The binder, a nanobody, covers a surface of helices and loops on a DUF1440 domain-containing protein from Hymenobacteraceae, where charged side chains lie among nonpolar ones. Nothing here is measured in the laboratory: the structures are predicted, and each outcome is computed from them.

The target sequence is: MKTKLKKQKKKYKDRGQNSIWQALGSGLAGAVAVTLIHETARRFIPDAPRMDVLGMRAIAKGMYKLDEQPPEANELFNWSIIGDLVSNTLYYSIGANGQQPWVKGTLLGSLAGIGGVVLPGPMGLGEEPSGRTPQTKAMTIAWYLLGGLVTAATAQAISQTNRNHRMPEDWAM

The starting nanobody is: EVQLVESGGGVVQPGGSLRLSCVASRIFGPDYVIAWYRQTPGNQRDWLATILTEDLIYYADSVKGRFTVSRDNAKNTVYLQMNSLRPEDTALYYCRDVSDNYWGQGTLVTVSS

Predicted structure:
């Protein structure tokens, strides 16, 4: 029993957990995936989610609460895109240490998608951009779930690469 | 594709008022973001105002207090009410769908002294 636990702890320790920077890179991959499908879908699908509109509303509303004027419309849109990328990168990176990446990615993606449907109304941002139709709600959840899954795949691939680098060192011993 | 048509431009004396309209070829719905701009010859377009919701509208300092934006969803129209007009407000006025970067053709406003 103690020998099996020691071997399991060594095997777990040797799985090559991702660094903070590798986790952020994995989160960035997921954030980029969400952004790409969102920006593509809204041009071709009439009821696609409009998370860009929610982003602009959130930034402007937050700035007014701080007695500051939001920037002109083009800058507000750019801030919305950059803010979504940064916040999604940080959010997805929470689950990107390489351990149970598919469970964490699915959970984080599902929570983000559901939150994107249900939170805008209570926040005073309007429910229509992310939830105008049942199809809009489904796409919102699906886009964020995709981001979580891309983060998971990236985190797993990086974790595997970390393990491969350690095998030659183990042999030299 | 969304087509935007501005109207309501014309000639007005200083201190006068004018209301511009921006009508879309498709129903915008409340989840679209519309902004107003103006352009004088030889210059870039200047941002004037953005409407995000009926309760979330903001303005450039140069027009704050004089210009008011409103929306009539039943007519699929966004309005720009311009009061206390000055000769420097003479320009070609545009509306824009911010996220999709669609622009109208513009409506000319002349404030002659």
């Amino acid at each position: 029993m103690k020998t099996k636990l020691k071997k399991q702890k060594k095997k777990y320790k040797d799985r090559g957990q991702n660094s903070i920077w590798q986790a952020l890179g994995s989160g960035l991959a997921g954030a980029v995936a969400v952004t790409l499908i969102h920006e593509t879908a809204r041009r071709f699908i009439p009821d696609a989610p409009r998370m860009d509109v929610l982003g602009m509303r959130a930034i402007a509303k937050g700035m007014y609460k701080l007695d500051e004027q939001p920037p002109e419309a083009n800058e507000l849109f750019n801030w919305s895109i950059i803010g979504d990328l940064v916040s999604n990168t940080l959010y997805y990176s929470i689950g990107a240490n390489g351990q149970q990446p598919w469970v964490k990615g699915t959970l984080l993606g599902s929570l983000a998608g559901i939150g994107g449907v249900v939170l805008p109304g209570p926040m005073g941002l309007g429910e229509e951009p992310s939830g105008r139709t049942p199809q809009t709600k489904a796409m919102t959840i699906a886009w964020y779930l995709l981001g979580g899954l891309v983060t998971a795949a990236t985190a797993q691939a990086i974790s595997q690469t970390n393990r491969n680098h350690r095998m030659p060192e183990d042999w030299a011993m | 594709e969304v087509q935007l048509v501005e109207s309501g431009g014309g000639v007005v004396q200083p201190g006068g008022s004018l209301r511009l309209s921006c009508v879309a070829s498709r129903i915008f719905g409340p989840d679209y973001v519309i902004a107003w701009y103006r352009q004088t010859p030889g210059n870039q377009r200047d941002w004037l105002a953005t409407i995000l919701t009926e309760d979330l509208i903001y303005y450039a300092d140069s027009v704050k207090g004089r210009f008011t934006v409103s929306r009539d969803n039943a007519k699929n129209t966004v309005y720009l009410q311009m009061n206390s007009l000055r000769p420097e407000d003479t320009a070609l006025y545009y509306c824009r769908d911010v996220s999709d970067n669609y622009w109208g053709q513009g409506t000319l406003v002349t404030v002659s002294s």

Residues are numbered sequentially along each chain, without an antibody scheme. At the start, the binder's CDR1 reaches the target around Glu128 to Arg132, CDR2 lies along Met56 to Pro71, and CDR3 meets Arg42, Arg50, Asp52 and the helix bearing Ala73 to Phe77. Each design is made from the current lead, initially this starting nanobody, and compared with it.

The first design swaps leucine 56 to alanine and tyrosine 58 to tryptophan, and predicted affinity is diminished. In CDR2, Leu56 rests against the target's Arg57, Ala60, Lys61 and Tyr64, whereas the short alanine holds no stable contact. Trp58 hydrogen bonds to the target backbone at Pro70 and Pro71 but gives up Tyr64. Lost packing along this helix is a plausible cause, though the two swaps cannot be separated.

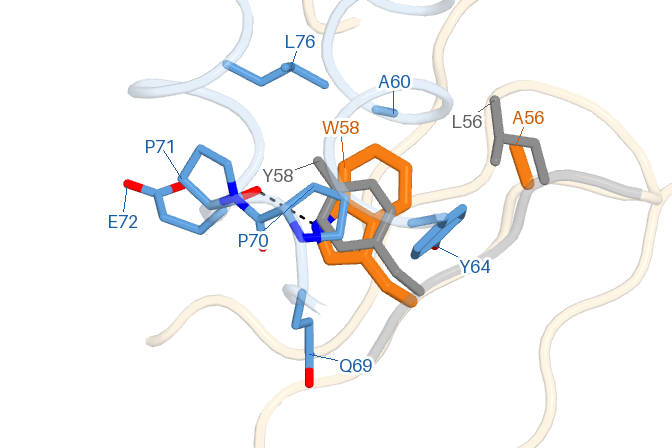
Leucine 56 to alanine and tyrosine 58 to tryptophan, with old side chains gray, new ones orange, and target residues including Ala60, Tyr64 and Pro70 blue. These views use one predicted model apiece and draw its polar contacts as dashes; the text follows the consensus of the predictions, so the two can differ.

With serine 99 changed to tyrosine, binding is expected to be weaker than the current lead's. This CDR3 serine hydrogen bonds to the target's Arg50 and Asp52. Tyrosine exchanges those bonds for packing against Arg50, Val53 and Met56, which suggests that added bulk does not repay the loss of a well-placed hydroxyl.

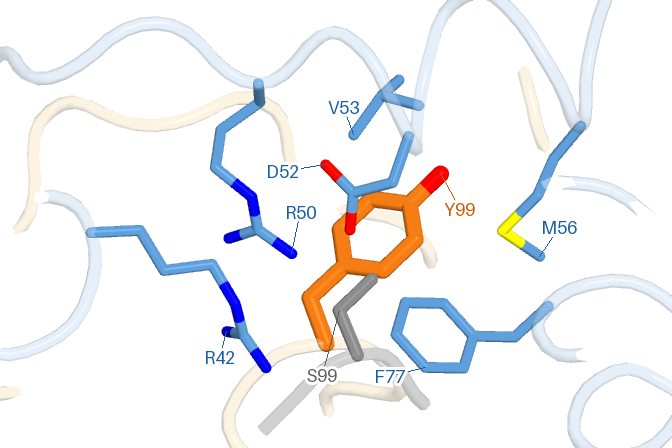
Serine 99 to tyrosine, among the target's Arg50, Asp52, Val53 and Met56.

The design with tyrosine 59 to threonine is predicted to bind about equally well, and the starting nanobody remains the lead. This CDR2 position bonds to the target's Gln69 through its backbone, which either residue can supply.

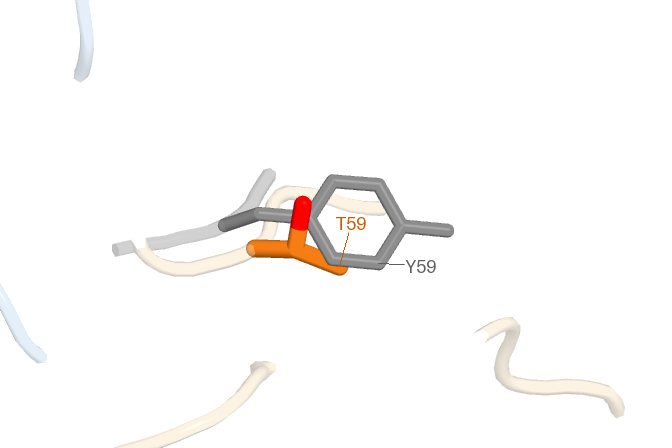
Tyrosine 59 to threonine, with no target residue near enough to draw.

Swapping arginine 96 to tyrosine improves predicted affinity, and this design becomes the current lead. Both side chains hydrogen bond from CDR3 to the target's Asn74, but the ring also lies against it, which may explain the gain. Elsewhere, the binder's Tyr37 picks up target Ala73, while its Leu52 loses target Met56 and its Ile57 loses a backbone bond to target Tyr64.

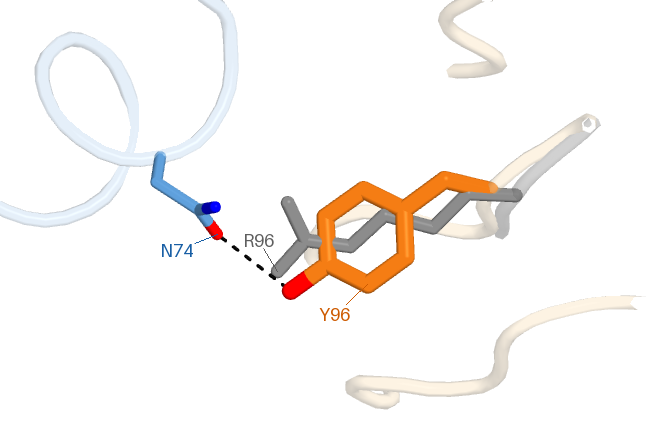
Arginine 96 to tyrosine, beside the target's Asn74.

For tyrosine 58 to lysine, we would expect far weaker binding than the current lead's. The tyrosine ring sits against the target's Tyr64 and Pro70, and lysine keeps only Tyr64. The neighbouring backbone bond from binder Tyr59 to target Gln69 is among the other losses. A flexible, charged chain seems a poor substitute for a flat ring against proline.

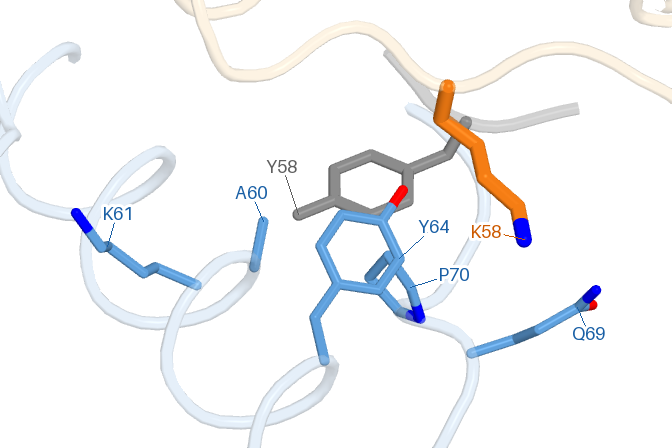
Tyrosine 58 to lysine, with the target's Tyr64, Gln69 and Pro70.

A design combining leucine 52 to valine with tyrosine 58 to valine is modelled as binding worse. Val52 keeps its hold on the target's Arg57 but trades Leu76 for Ala60, while Val58 keeps Pro70 and trades Tyr64 for Gln69. Both CDR2 side chains become shorter, and either may fall short of a useful hydrophobic partner.

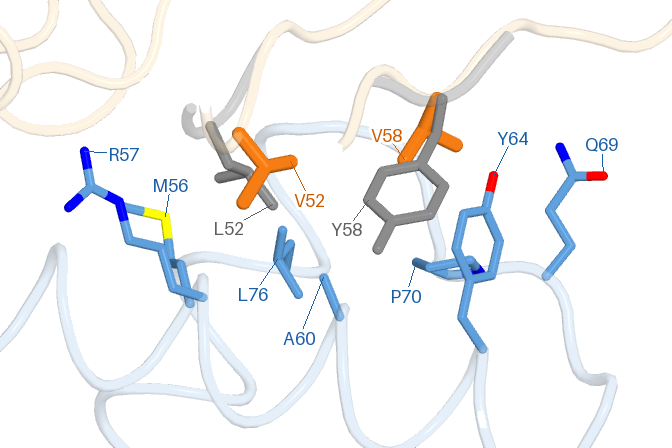
Leucine 52 and tyrosine 58 each to valine, with the target's Arg57, Tyr64, Pro70 and Leu76.

With leucine 56 to lysine and tyrosine 58 to tryptophan, computed affinity falls far below the current lead's. Leu56 leans on the target's Lys61, but the new lysine finds no lasting partner, perhaps because that helix face is already positive. Trp58 adds contacts with target Ala60 and Leu76. Since tryptophan again arrives together with the loss of Leu56, its own effect is unresolved.

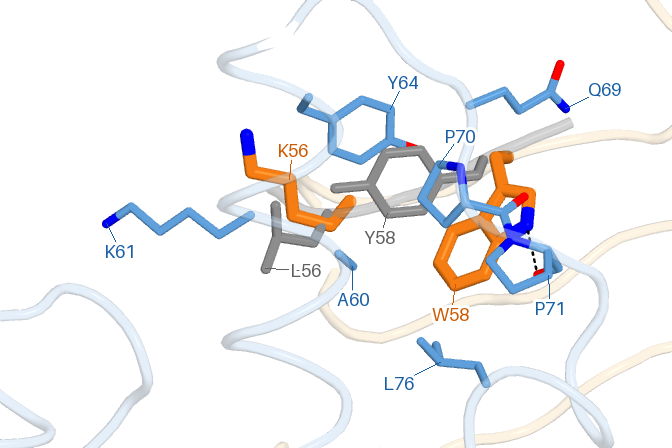
Leucine 56 to lysine and tyrosine 58 to tryptophan, near the target's Ala60, Lys61, Tyr64 and Leu76.

For glycine 29 to glutamine together with threonine 50 to arginine, binding is expected to be far weaker. Both original residues have little or no contact. Gln29 in CDR1 now bonds to the target's Arg132 and Pro46 backbone, while the new CDR2 arginine bonds to the Pro71 backbone and presses against Glu72. However, the binder's framework residues Tyr37 and Trp47 both lose Glu72, so the arginine may displace contacts worth more than those gained.

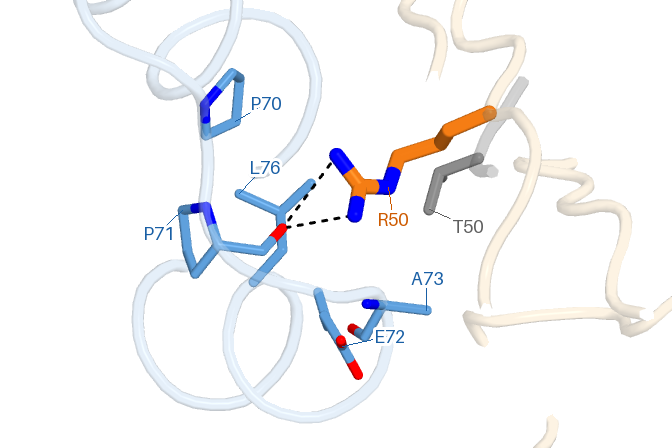
Threonine 50 to arginine, beside the target's Pro71, Glu72 and Ala73.

The design with threonine 50 to histidine binds worse, according to the prediction. Threonine only grazes the target's Ala73, and histidine brushes Pro71, Ala73 and Leu76, while binder Val98 loses target Phe77. The contacts give no clear cause, though both swaps at this position are consistent with limited room.

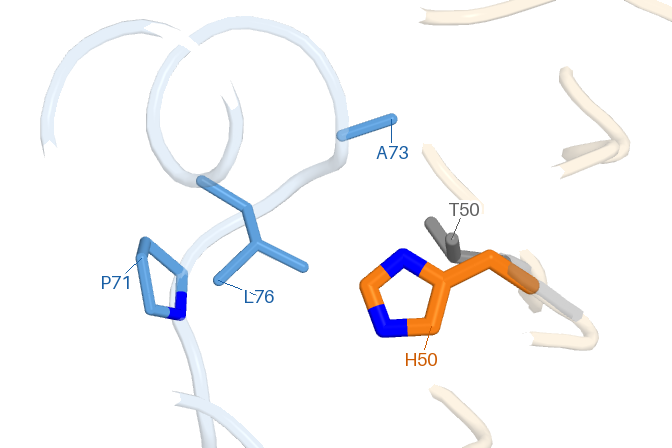
Threonine 50 to histidine, near the target's Pro71, Ala73 and Leu76.

Swapping phenylalanine 28 to methionine leaves predicted affinity about where it is. The CDR1 phenylalanine rests on the target's Pro46, and methionine makes no persistent contact, so that packing appears to contribute little.

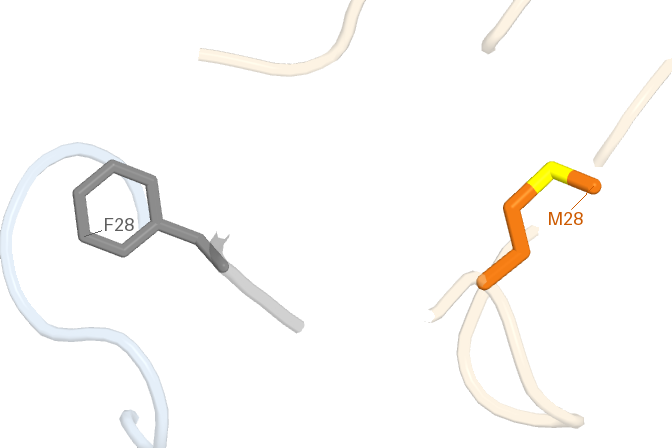
Phenylalanine 28 to methionine, with the old binder laid onto the new pose and no target residue close enough to draw.

For phenylalanine 28 to histidine, we would expect binding on par with the current lead's. The more polar ring only skims the target's Pro46 and Arg50, again suggesting a tolerant position. The lead keeps Phe28.

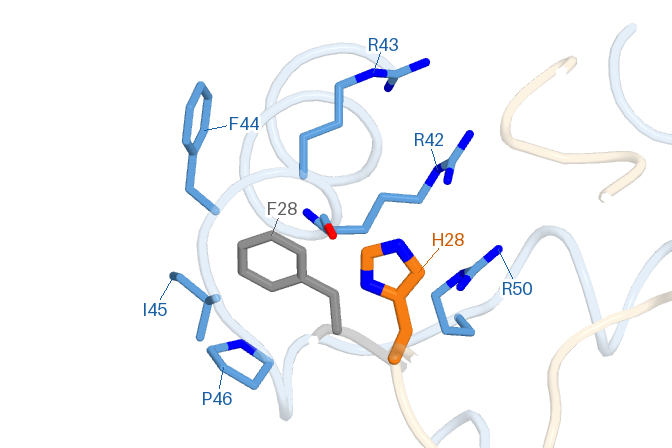
Phenylalanine 28 to histidine, with the target's Arg42 to Pro46 and Arg50.

The design pairing glycine 29 to phenylalanine with aspartate 100 to serine is predicted to bind about equally, and is not carried forward. Neither residue at position 29 engages the target steadily. In CDR3, serine gives up the salt bridge from Asp100 to target Arg42. That bridge may be worth little, as is common for charge pairs exposed to water, unless other changes offset its loss.

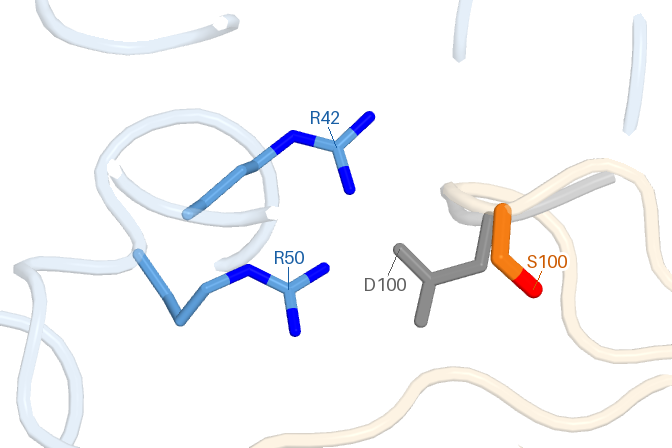
Aspartate 100 to serine, near the target's Arg42 and Arg50.

With threonine 53 to aspartate and tyrosine 96 to leucine, computed affinity improves, and both swaps pass into the current lead. Asp53 in CDR2 preserves threonine's packing against the target's Arg57 and adds a salt bridge to it, while binder Leu52 regains target Met56. Leu96 loses the hydrogen bond to target Asn74 and scarcely reaches that residue. The new charge pair is the likelier explanation, but neither swap is tested alone.

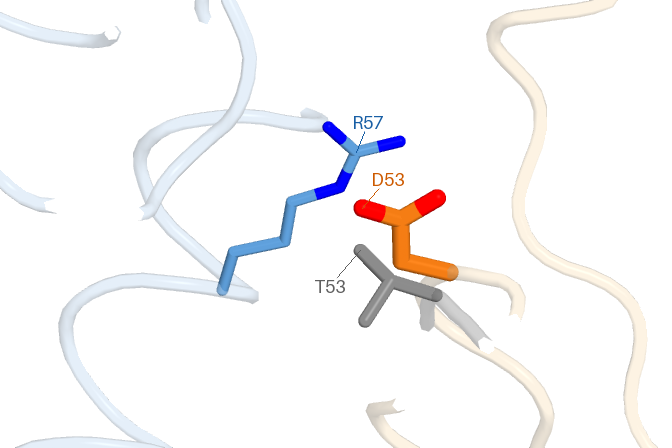
Threonine 53 to aspartate, beside the target's Arg57.

For glycine 29 to serine, binding is expected to roughly match the current lead's, and glycine stays. Glycine has no stable partner and serine comes only into glancing contact with the target's Arg50, apparently too little to matter.

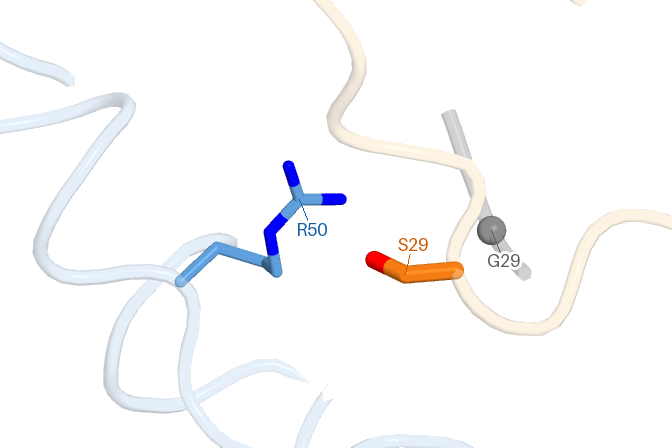
Glycine 29 to serine, near the target's Arg50.

The design with tyrosine 32 to leucine is modelled as binding about as well, leaving the lead unchanged. Neither side chain at this CDR1 position holds a contact with the target, which fits the indifference to losing the ring.

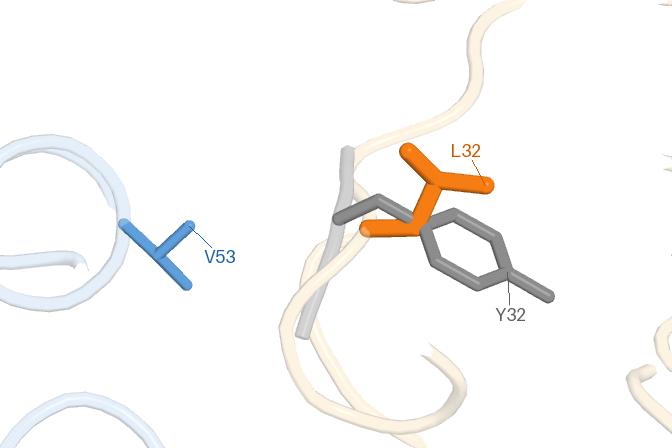
Tyrosine 32 to leucine, with the target's Val53.

Swapping leucine 52 to arginine greatly diminishes predicted affinity. Leu52 nestles among the target's Met56, Arg57 and Leu76, with a backbone hydrogen bond to Arg57. The arginine design cannot be placed reliably on the target, so its contacts are unknown. A long, positive side chain would presumably be ill suited to a largely nonpolar site beside another arginine.

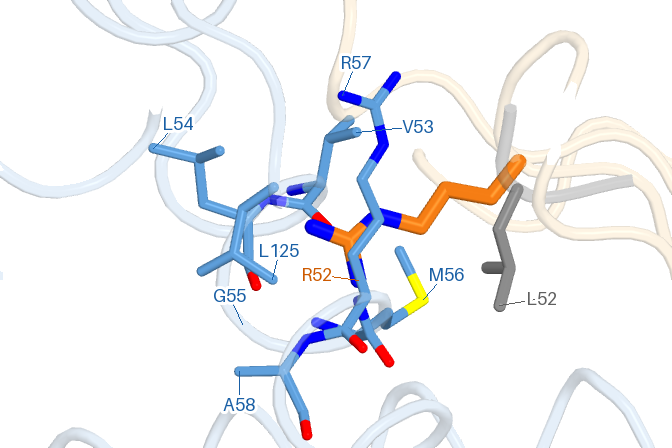
Leucine 52 to arginine, laid onto the earlier design's pose among the target's Val53, Met56 and Arg57.

For aspartate 31 to glycine with aspartate 53 to threonine, we would expect weaker binding than the current lead's. Gly31 keeps the CDR1 backbone bond to the target's Arg50 but loses the salt bridge to Arg132 and the packing against Arg50 and Pro129. Thr53 still touches target Arg57 but cannot pair with its charge. Removing two salt bridges probably explains the decline, although the share of each is unknown.

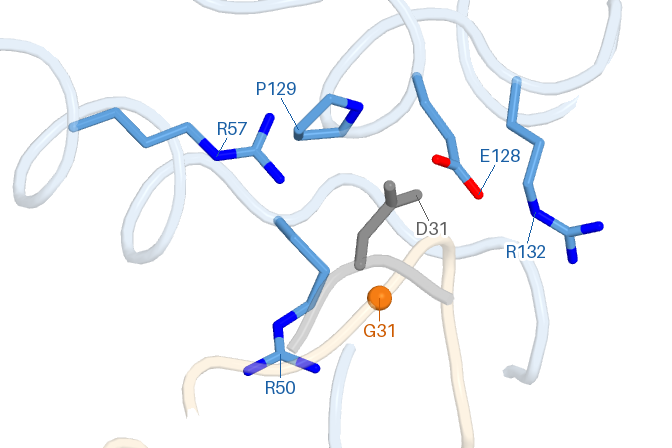
Aspartate 31 to glycine, with the target's Arg50, Pro129 and Arg132.

The best design overall differs from the start by threonine 53 to aspartate and arginine 96 to leucine, the latter reached by way of tyrosine. It is predicted to bind far better than the starting nanobody, and its interface is modelled with confidence.

Its sequence is: EVQLVESGGGVVQPGGSLRLSCVASRIFGPDYVIAWYRQTPGNQRDWLATILDEDLIYYADSVKGRFTVSRDNAKNTVYLQMNSLRPEDTALYYCLDVSDNYWGQGTLVTVSS

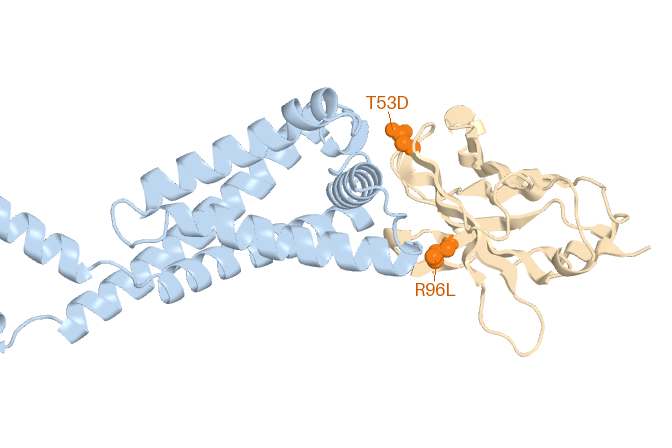
The whole final complex, with the target pale blue, the binder pale orange, and the changed side chains Asp53 and Leu96 as orange spheres.

Against this target, the predictions favor a CDR2 that offers substantial nonpolar side chains: leucine at 52 against the target's Met56, Arg57 and Leu76, leucine at 56 along Arg57 and Lys61, and tyrosine at 58 against Tyr64 and Pro70. They also favor aspartates at binder positions 53 and 31, facing target Arg57 and Arg132, although the evidence for these, as for position 56, comes from paired swaps. In CDR3, position 99 does better with a small serine that bonds to target Arg50 and Asp52, and the improved designs carry an uncharged residue at 96. Binder positions 28, 29, 32 and 59, and possibly 100, tolerate change without evident gain.

The changes to avoid, on these predictions, are positive charges or shortened side chains at binder positions 52, 56 and 58, a bulky ring at 99, and larger residues at 50, where arginine appears to disturb the framework's hold on target Glu72. Several designs gain contacts and still fare worse, so the favored binder is one that complements the target's arginines while keeping its CDR2 packing intact.